Student: The target is a Bet v I/Major latex protein domain-containing protein from rosids.

Target sequence: MCVTIFTQEFNTSVSPTKLFNALILDSHNLVPKLVPQSIKSIEFIQGDGGLGSIKQTNFPEGSYFKYLKHKIDDLDADNLMCKFTLIEGGVLGDKLESISYEVKMEASGSGSGSVCKMTSHYHTKGEFVIKEGGINDGKDKALGLYKLVEEYLLANPNVYA

Starting minibinder: DPPFDKIIAAANRLQMLLFFLVAARRQVSSKGKGGKNSVREKIQEAFQEAFEEAQEELEEAAQ

Folding the sequences together gives this model.
């Protein structure tokens, strides 16, 4: 069994505590409301969101993946850190045993924003090795969308006021 | 193996889109007037389109 590790960071103007609450503690309520055509529901099938809970993401009928199950391995609100593992569904199968994630949020050095760091550990079966090129391209595309949203918000400051 | 690598890349993209969606949504959640719903709708629509694109990539990779 091999482990391939990917790390990425992004900056946001959302405070570290607000980001952690929204992303880690409340996303199961928020995400299906924001993108119902892409995510049908997210529910806890074991536990209530604390350590050891299992969260199931369900995709709409016809989607390539039917569901994902993530286990909460560690939750440290004081340090704004969460560890969780994809244990069933999605890409898992005869080549990939699990994907473990660590997310940590810190205050930005420039004021009221945050730096968010996510580290992924891909645990492969047998001698399979994951190629980084495609994964990096997907990261760049997803970050590109976020940056376009930031540019829009900066160009339209009166939308908040 | 190309199909597996592409499926992994698309799955990672979906995970990152979920992460960024929440971050982007919180940036517009401050008190606002009038135009706040339009900005939220544009952000929401852009992410839904990106999710659909990632799903298409998964379907193509699996063929």
């Amino acid at each position: 069994m091999c482990v391939t590790i990917f790390t990425q960071e992004f900056n946001t103007s959302v405070s570290p505590t607000k980001l952690f609450n929204a992303l880690i503690l409340d996303s199961h309520n928020l995400v299906p409301k924001l993108v119902p055509q892409s995510i049908k529901s997210i529910e806890f099938i074991q536990g209530d969101g604390g350590l050891g809970s299992i969260k199931q993401t369900n995709f709409p009928e016809g989607s390539y993946f039917k569901y994902l199950k993530h286990k909460i391995d560690d939750l440290d609100a004081d340090n704004l850190m969460c560890k969780f593992t994809l244990i069933e569904g999605g890409v898992l199968g005869d080549k990939l045993e699990s994907i473990s994630y660590e997310v940590k949020m810190e205050a930005s050095g420039s004021g009221s924003g945050s730096v968010c760091k996510m580290t992924s550990h891909y645990h492969t079966k047998g001698e399979f090795v994951i190629k980084e090129g495609g994964i990096n391209d997907g990261k760049d595309k997803a970050l590109g969308l976020y940056k376009l949203v930031e540019e829009y918000l900066l160009a339209n400051p009166n939308v908040y006021a | 193996d190309p199909p597996f690598d592409k499926i992994i890349a698309a799955a990672n993209r979906l995970q990152m889109l979920l992460f960024f969606l929440v971050a982007a949504r919180r940036q517009v959640s401050s008190k606002g007037k009038g135009g706040k719903n339009s900005v939220r709708e544009k952000i929401q629509e852009a992410f839904q389109e990106a999710f659909e694109e990632a799903q298409e990539e998964l379907e193509e990779a699996a063929q």

All structures and binding outcomes here are computed predictions, and none comes from an assay.

The binder's R25, in helix 1, rests against the target's L34. If we change R to K at position 25, do we lose affinity?

Tutor: No, predicted affinity is kept. K25 touches target L34 and also L30, so one long, positive side chain seems to stand in for another. Only improvements are carried forward, so the starting sequence remains the working design.

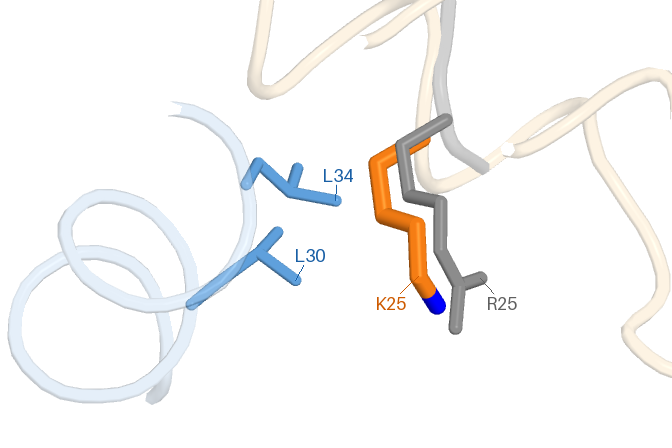
R to K at position 25 beside target L30 and L34, with the old side chain gray, the new one orange and target residues blue. Dashes in these pictures mark polar contacts in a single prediction; the text goes by what most predictions agree on, which may be fewer bonds.

Student: Binder L21 lies against target L34 and V35. Is binding worse or better with L to E at position 21?

Tutor: Predicted binding is worse. The complex cannot be placed reliably, so the new contacts are unknown, but a charged carboxylate probably suits those greasy neighbors poorly.

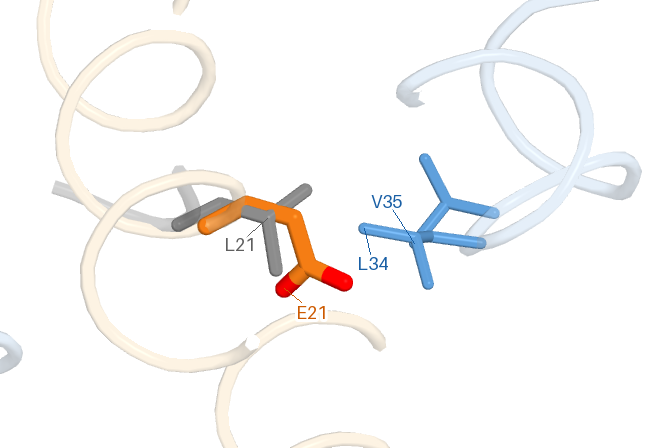
L to E at position 21, with target L34 and V35.

Student: Binder R26 touches target V14 and A22. Is binding preserved with R to Q at position 26?

Tutor: Preserved and improved, in the prediction. Q26 keeps both partners and adds target K18. A neutral amide may sit more comfortably beside that lysine than a positive arginine does. The working design now carries Q26.

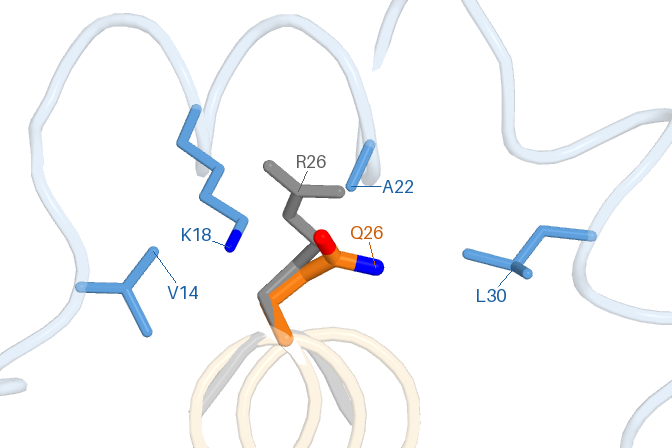
R to Q at position 26, with target V14, K18, A22 and L30.

Student: Binder M16 meets target M118 and K139. Does M to I at position 16 make a better or a worse binder?

Tutor: A worse binder, as modelled. I16 keeps target K139 and gains A142 but loses M118. The shorter, branched side chain may lack the reach this site needs.

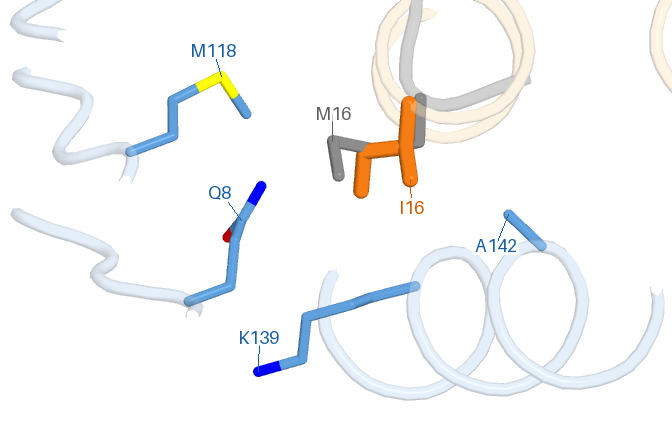
M to I at position 16, with target Q8, M118, K139 and A142.

Student: Binder A24 touches target Y146, while F51, in helix 2, touches target V35 and S38. I need to at least match the working design. Does A to Y at position 24 with F to T at position 51 clear that bar?

Tutor: No, it is predicted to fall short, with no dependable binding arrangement. Tyrosine might crowd its site, or threonine might leave a gap, but the pair does not separate these effects.

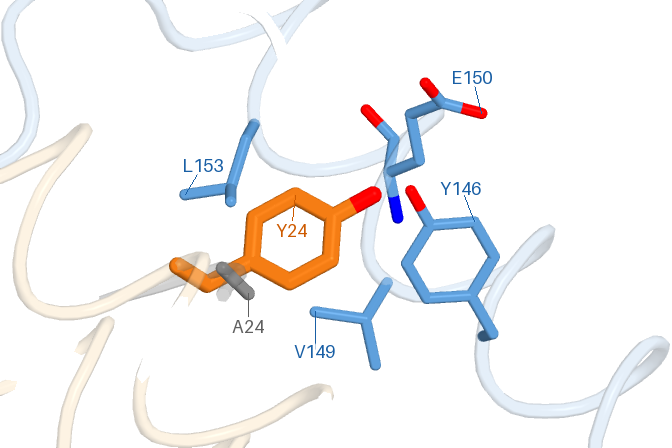
A to Y at position 24, with target Y146, V149, E150 and L153.

Student: Binder Q44, in helix 2, touches target L34 and hydrogen bonds to its backbone. Imagine changing only Q to K at position 44. How would affinity compare?

Tutor: Computed affinity is roughly unchanged. K44 stays against L34 without the hydrogen bond, while binder Q15 gains one to target Y101. The lost bond seems either dispensable or offset.

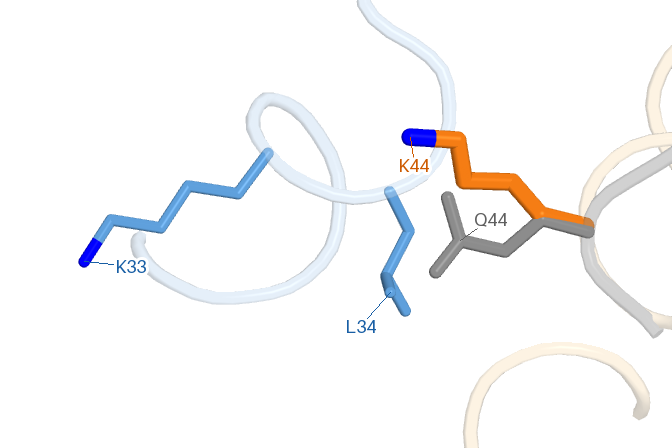
Q to K at position 44, with target K33 and L34.

Student: Binder F19 contacts target L23, V103 and M118, and binder F20 contacts target F10, M118, A142, L143 and Y146. If we change F to W at position 19 and F to V at position 20, do we lose affinity?

Tutor: No, affinity is expected to hold. W19 keeps the same partners, while V20 gives up M118 and L143. The larger ring might compensate for its smaller neighbor, though neither change is isolated.

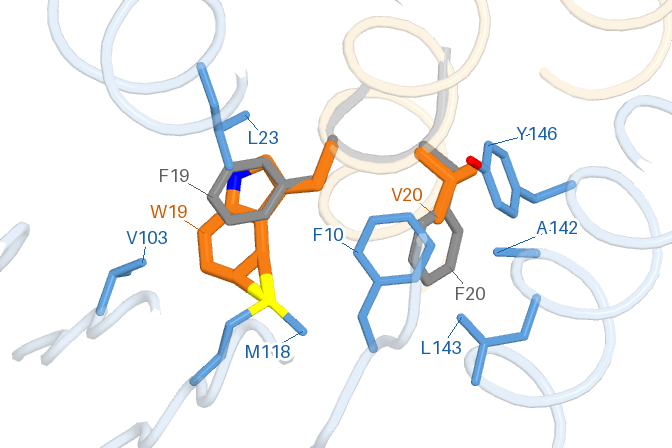
F to W at position 19 and F to V at position 20, with target F10, L23, V103, M118 and Y146.

Student: Binder G34, in helix 2, has no consistent target partner. Is binding worse or better with G to I at position 34?

Tutor: Neither, by the prediction. I34 only grazes target Y160, probably burying too little surface to matter.

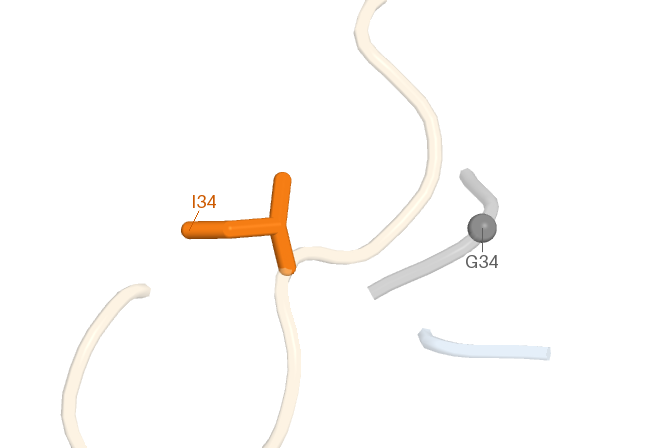
G to I at position 34, with the old binder overlaid on the new pose and no target residue near enough to draw.

Student: Binder D5 touches target K131, and binder Q44 still bonds to the backbone of target L34. Is binding preserved with D to Q at position 5 plus Q to K at position 44?

Tutor: Yes, modelled binding is essentially preserved. Q5 touches target I130 and K131 and hydrogen bonds to the backbone of V129 and K131, while K44 just brushes target L34 and V35. Binder N12 loses its hydrogen bond to target Y122, so gains and losses may cancel.

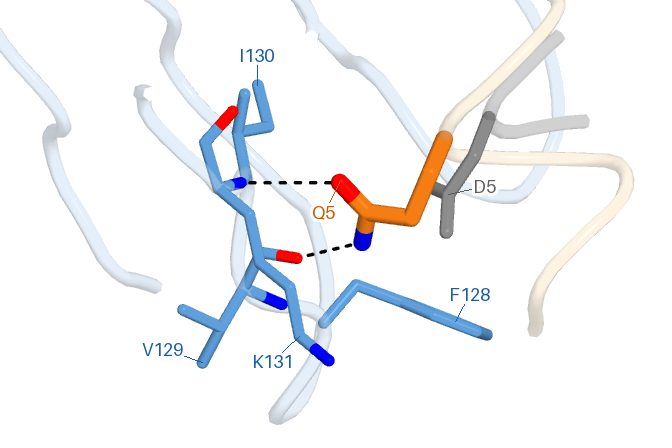
D to Q at position 5, with target F128, V129, I130 and K131.

Student: Return to binder F20, among target F10, M118, A142, L143 and Y146. Does F to W at position 20 make a better or a worse binder?

Tutor: Neither; it is predicted to stay comparable. W20 lies against target Y146 and V149, and its broad ring may make up for the partners it leaves. The working design keeps F20.

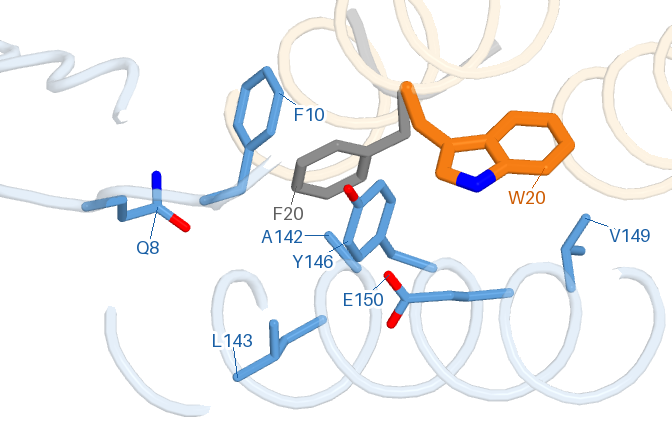
F to W at position 20, with target F10, A142, L143, Y146 and V149.

Student: Binder N12, in helix 1, hydrogen bonds to target Y122 and touches I135. Is N to D at position 12 at least as good as the working design?

Tutor: Yes, and its predicted binding is far better. D12 keeps both interactions and adds a salt bridge to target K139. Aspartate has nearly the shape of asparagine, so it probably supplies a complementary charge without disturbing the fit. Binder D5 also gains a salt bridge, to target K131. D12 joins Q26 in the working design.

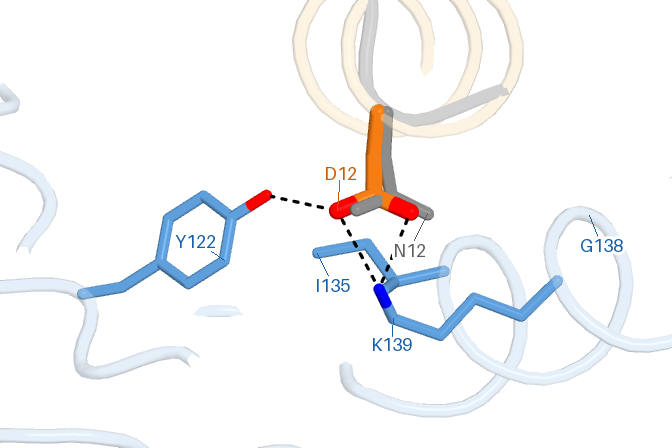
N to D at position 12, with target Y122, I135, G138 and K139.

Student: Binder Q55, in helix 2, only skims target S38. Imagine the working design with just Q to G at position 55. How would affinity compare?

Tutor: Computed affinity is far lower. G55 has no lasting target contact, and binder Q26 loses a backbone hydrogen bond to target K18. Those contacts hardly explain so large a drop. Glycine's flexibility may destabilize the helix.

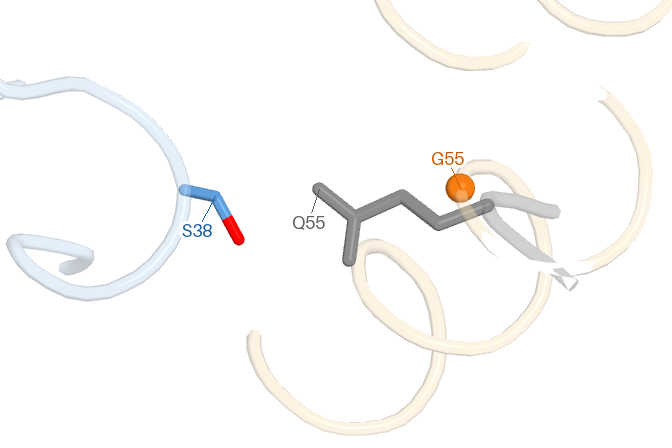
Q to G at position 55, with target S38.

Student: Binder A23 sits against target F10 and Y146. If we change A to V at position 23, do we lose affinity?

Tutor: No, predicted affinity is kept. V23 also reaches target L19 and L23, but binder F20 loses target M118, and binder E53 loses a salt bridge to target K141. There seems to be room for valine, without net benefit.

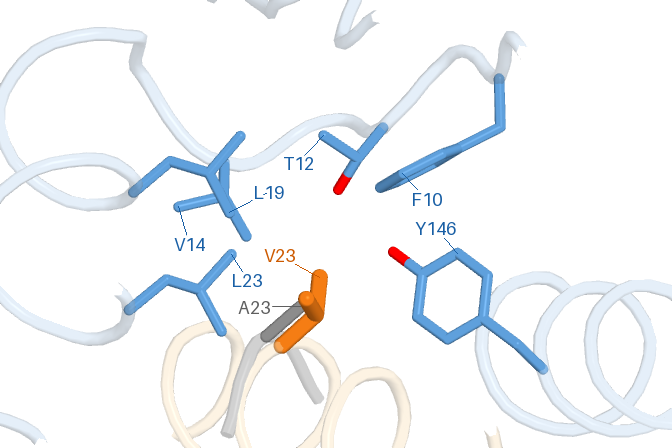
A to V at position 23, with target F10, L19, L23 and Y146.

Student: Binder F51 now leans on target V35. Is binding worse or better with F to L at position 51?

Tutor: Far worse in the prediction, and the structure is too uncertain to read contacts from. Leucine is still hydrophobic, so the ring's size or shape probably matters. That fits the earlier decline in the design containing T51.

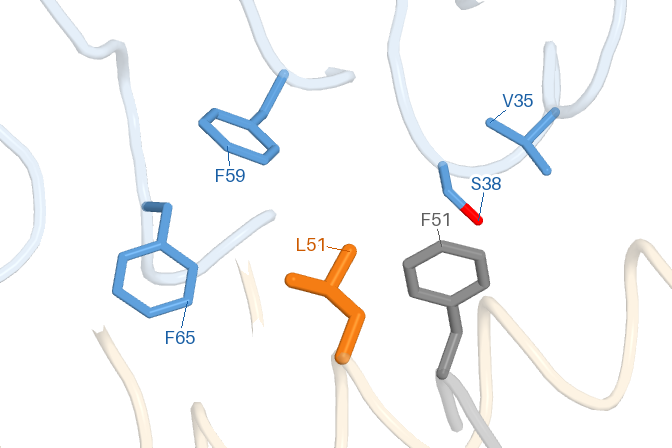
F to L at position 51, with target V35, S38, F59 and F65.

Student: Binder Q48, in helix 2, lightly contacts target Q37 and S38. Is binding preserved with Q to N at position 48?

Tutor: Yes, essentially preserved, as computed. N48 hydrogen bonds to Q37, which may gain little if it merely replaces a bond to water.

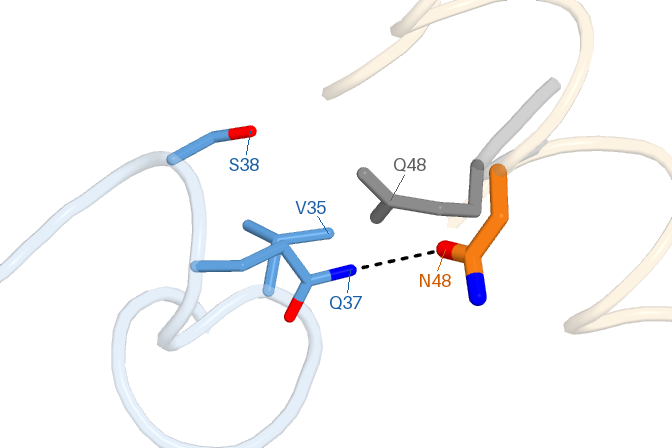
Q to N at position 48, with target V35, Q37 and S38.

Student: Binder A11, in helix 1, touches target F65. Does A to H at position 11 make a better or a worse binder?

Tutor: A worse binder, by the prediction. H11 keeps F65, adds target L68 and V91, and hydrogen bonds to Y101, so the contacts do not explain the decline. Burying a bulky, polar ring may cost more than it returns.

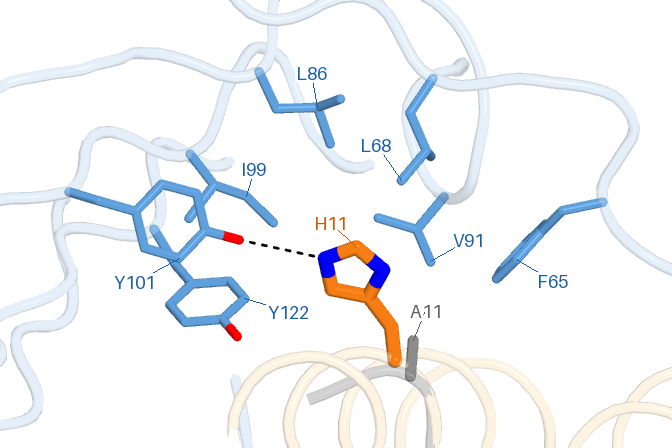
A to H at position 11, with target F65, L68, V91 and Y101.

Student: Binder F20 still contacts target F10, M118, A142, L143 and Y146. With the working design as the bar, does F to I at position 20 clear it?

Tutor: No, modelled binding falls short. I20 loses F10 and M118. Yet W20 loses both without a penalty, and V20 is tolerated alongside W19, so neither those contacts nor size alone explains it. Shape may matter, as may the background, since those designs lack D12.

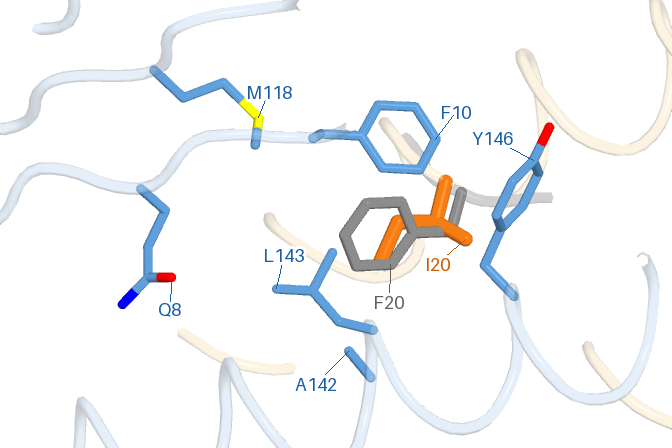
F to I at position 20, with target F10, M118, A142, L143 and Y146.

Student: Binder L17 rests on target A142. Imagine changing only L to I at position 17. How would affinity compare?

Tutor: Expected affinity is comparable. I17 makes only faint contact with A142, while binder L18 gains target V35. Small packing adjustments seem to absorb the change.

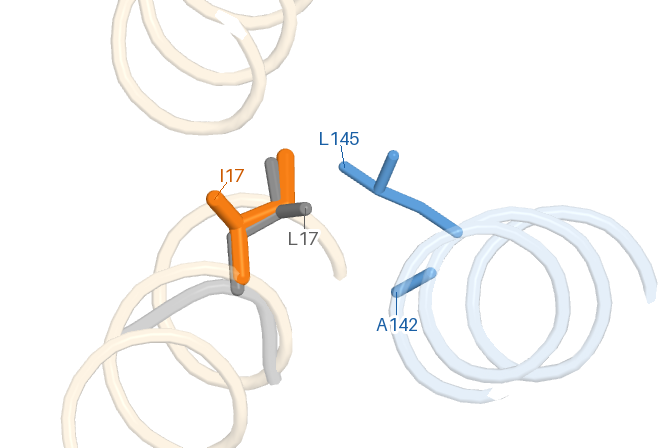
L to I at position 17, with target A142 and L145.

Student: Binder L14 has no regular target contact. Binder Q27, at the end of helix 1, hydrogen bonds to target S13, Y146 and E150 and lies against V14, E150 and L153. If we change L to M at position 14 and Q to M at position 27, do we lose affinity?

Tutor: No, we gain predicted affinity, and both changes enter the working design. M14 likewise has no regular partner. M27 gives up the hydrogen bonds and settles against target E150, L153 and L154. A nonpolar side chain may suit those leucines better, but neither change can be credited alone.

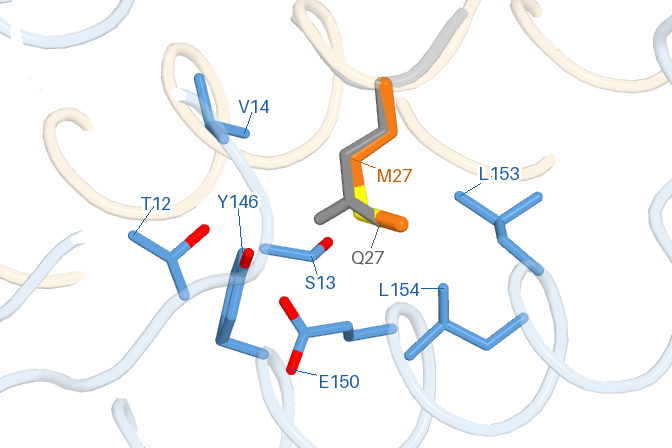
Q to M at position 27, with target S13, V14, Y146, E150, L153 and L154.

Student: Which design is best overall?

Tutor: This working design, which is predicted to bind far better than the start. It carries N to D at position 12, L to M at position 14, R to Q at position 26 and Q to M at position 27.

Final sequence: DPPFDKIIAAADRMQMLLFFLVAARQMVSSKGKGGKNSVREKIQEAFQEAFEEAQEELEEAAQ

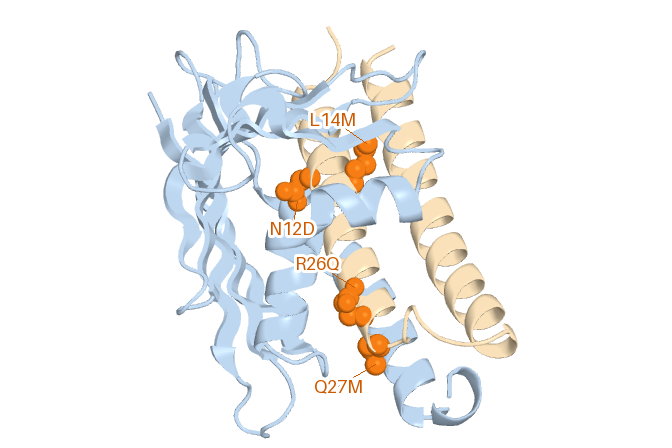
The whole final complex, with the target pale blue, the binder pale orange and side chains that differ from the start as orange spheres.

Student: What does this target want from a binder?

Tutor: The predictions favor a largely hydrophobic face on helix 1. Binder M16 reaches target M118, F20 sits among target F10, L143 and Y146, and L21 covers target L34. Around that core, they favor a small residue at binder position 11, an aspartate at 12 facing target Y122 and K139, and a neutral amide at 26 beside target K18. Methionine at 27 is favored in company with methionine at 14. On helix 2, they favor phenylalanine at 51 and a helix-friendly residue such as glutamine at 55.

They disfavor glutamate at 21, histidine at 11, isoleucine at 16 or 20, and especially leucine at 51 or glycine at 55. Similar side chains are tolerated at 17, 23, 25 and 48, but extra contacts alone do not assure a gain. The largest predicted improvement comes from keeping a side chain's shape while matching its charge to the target.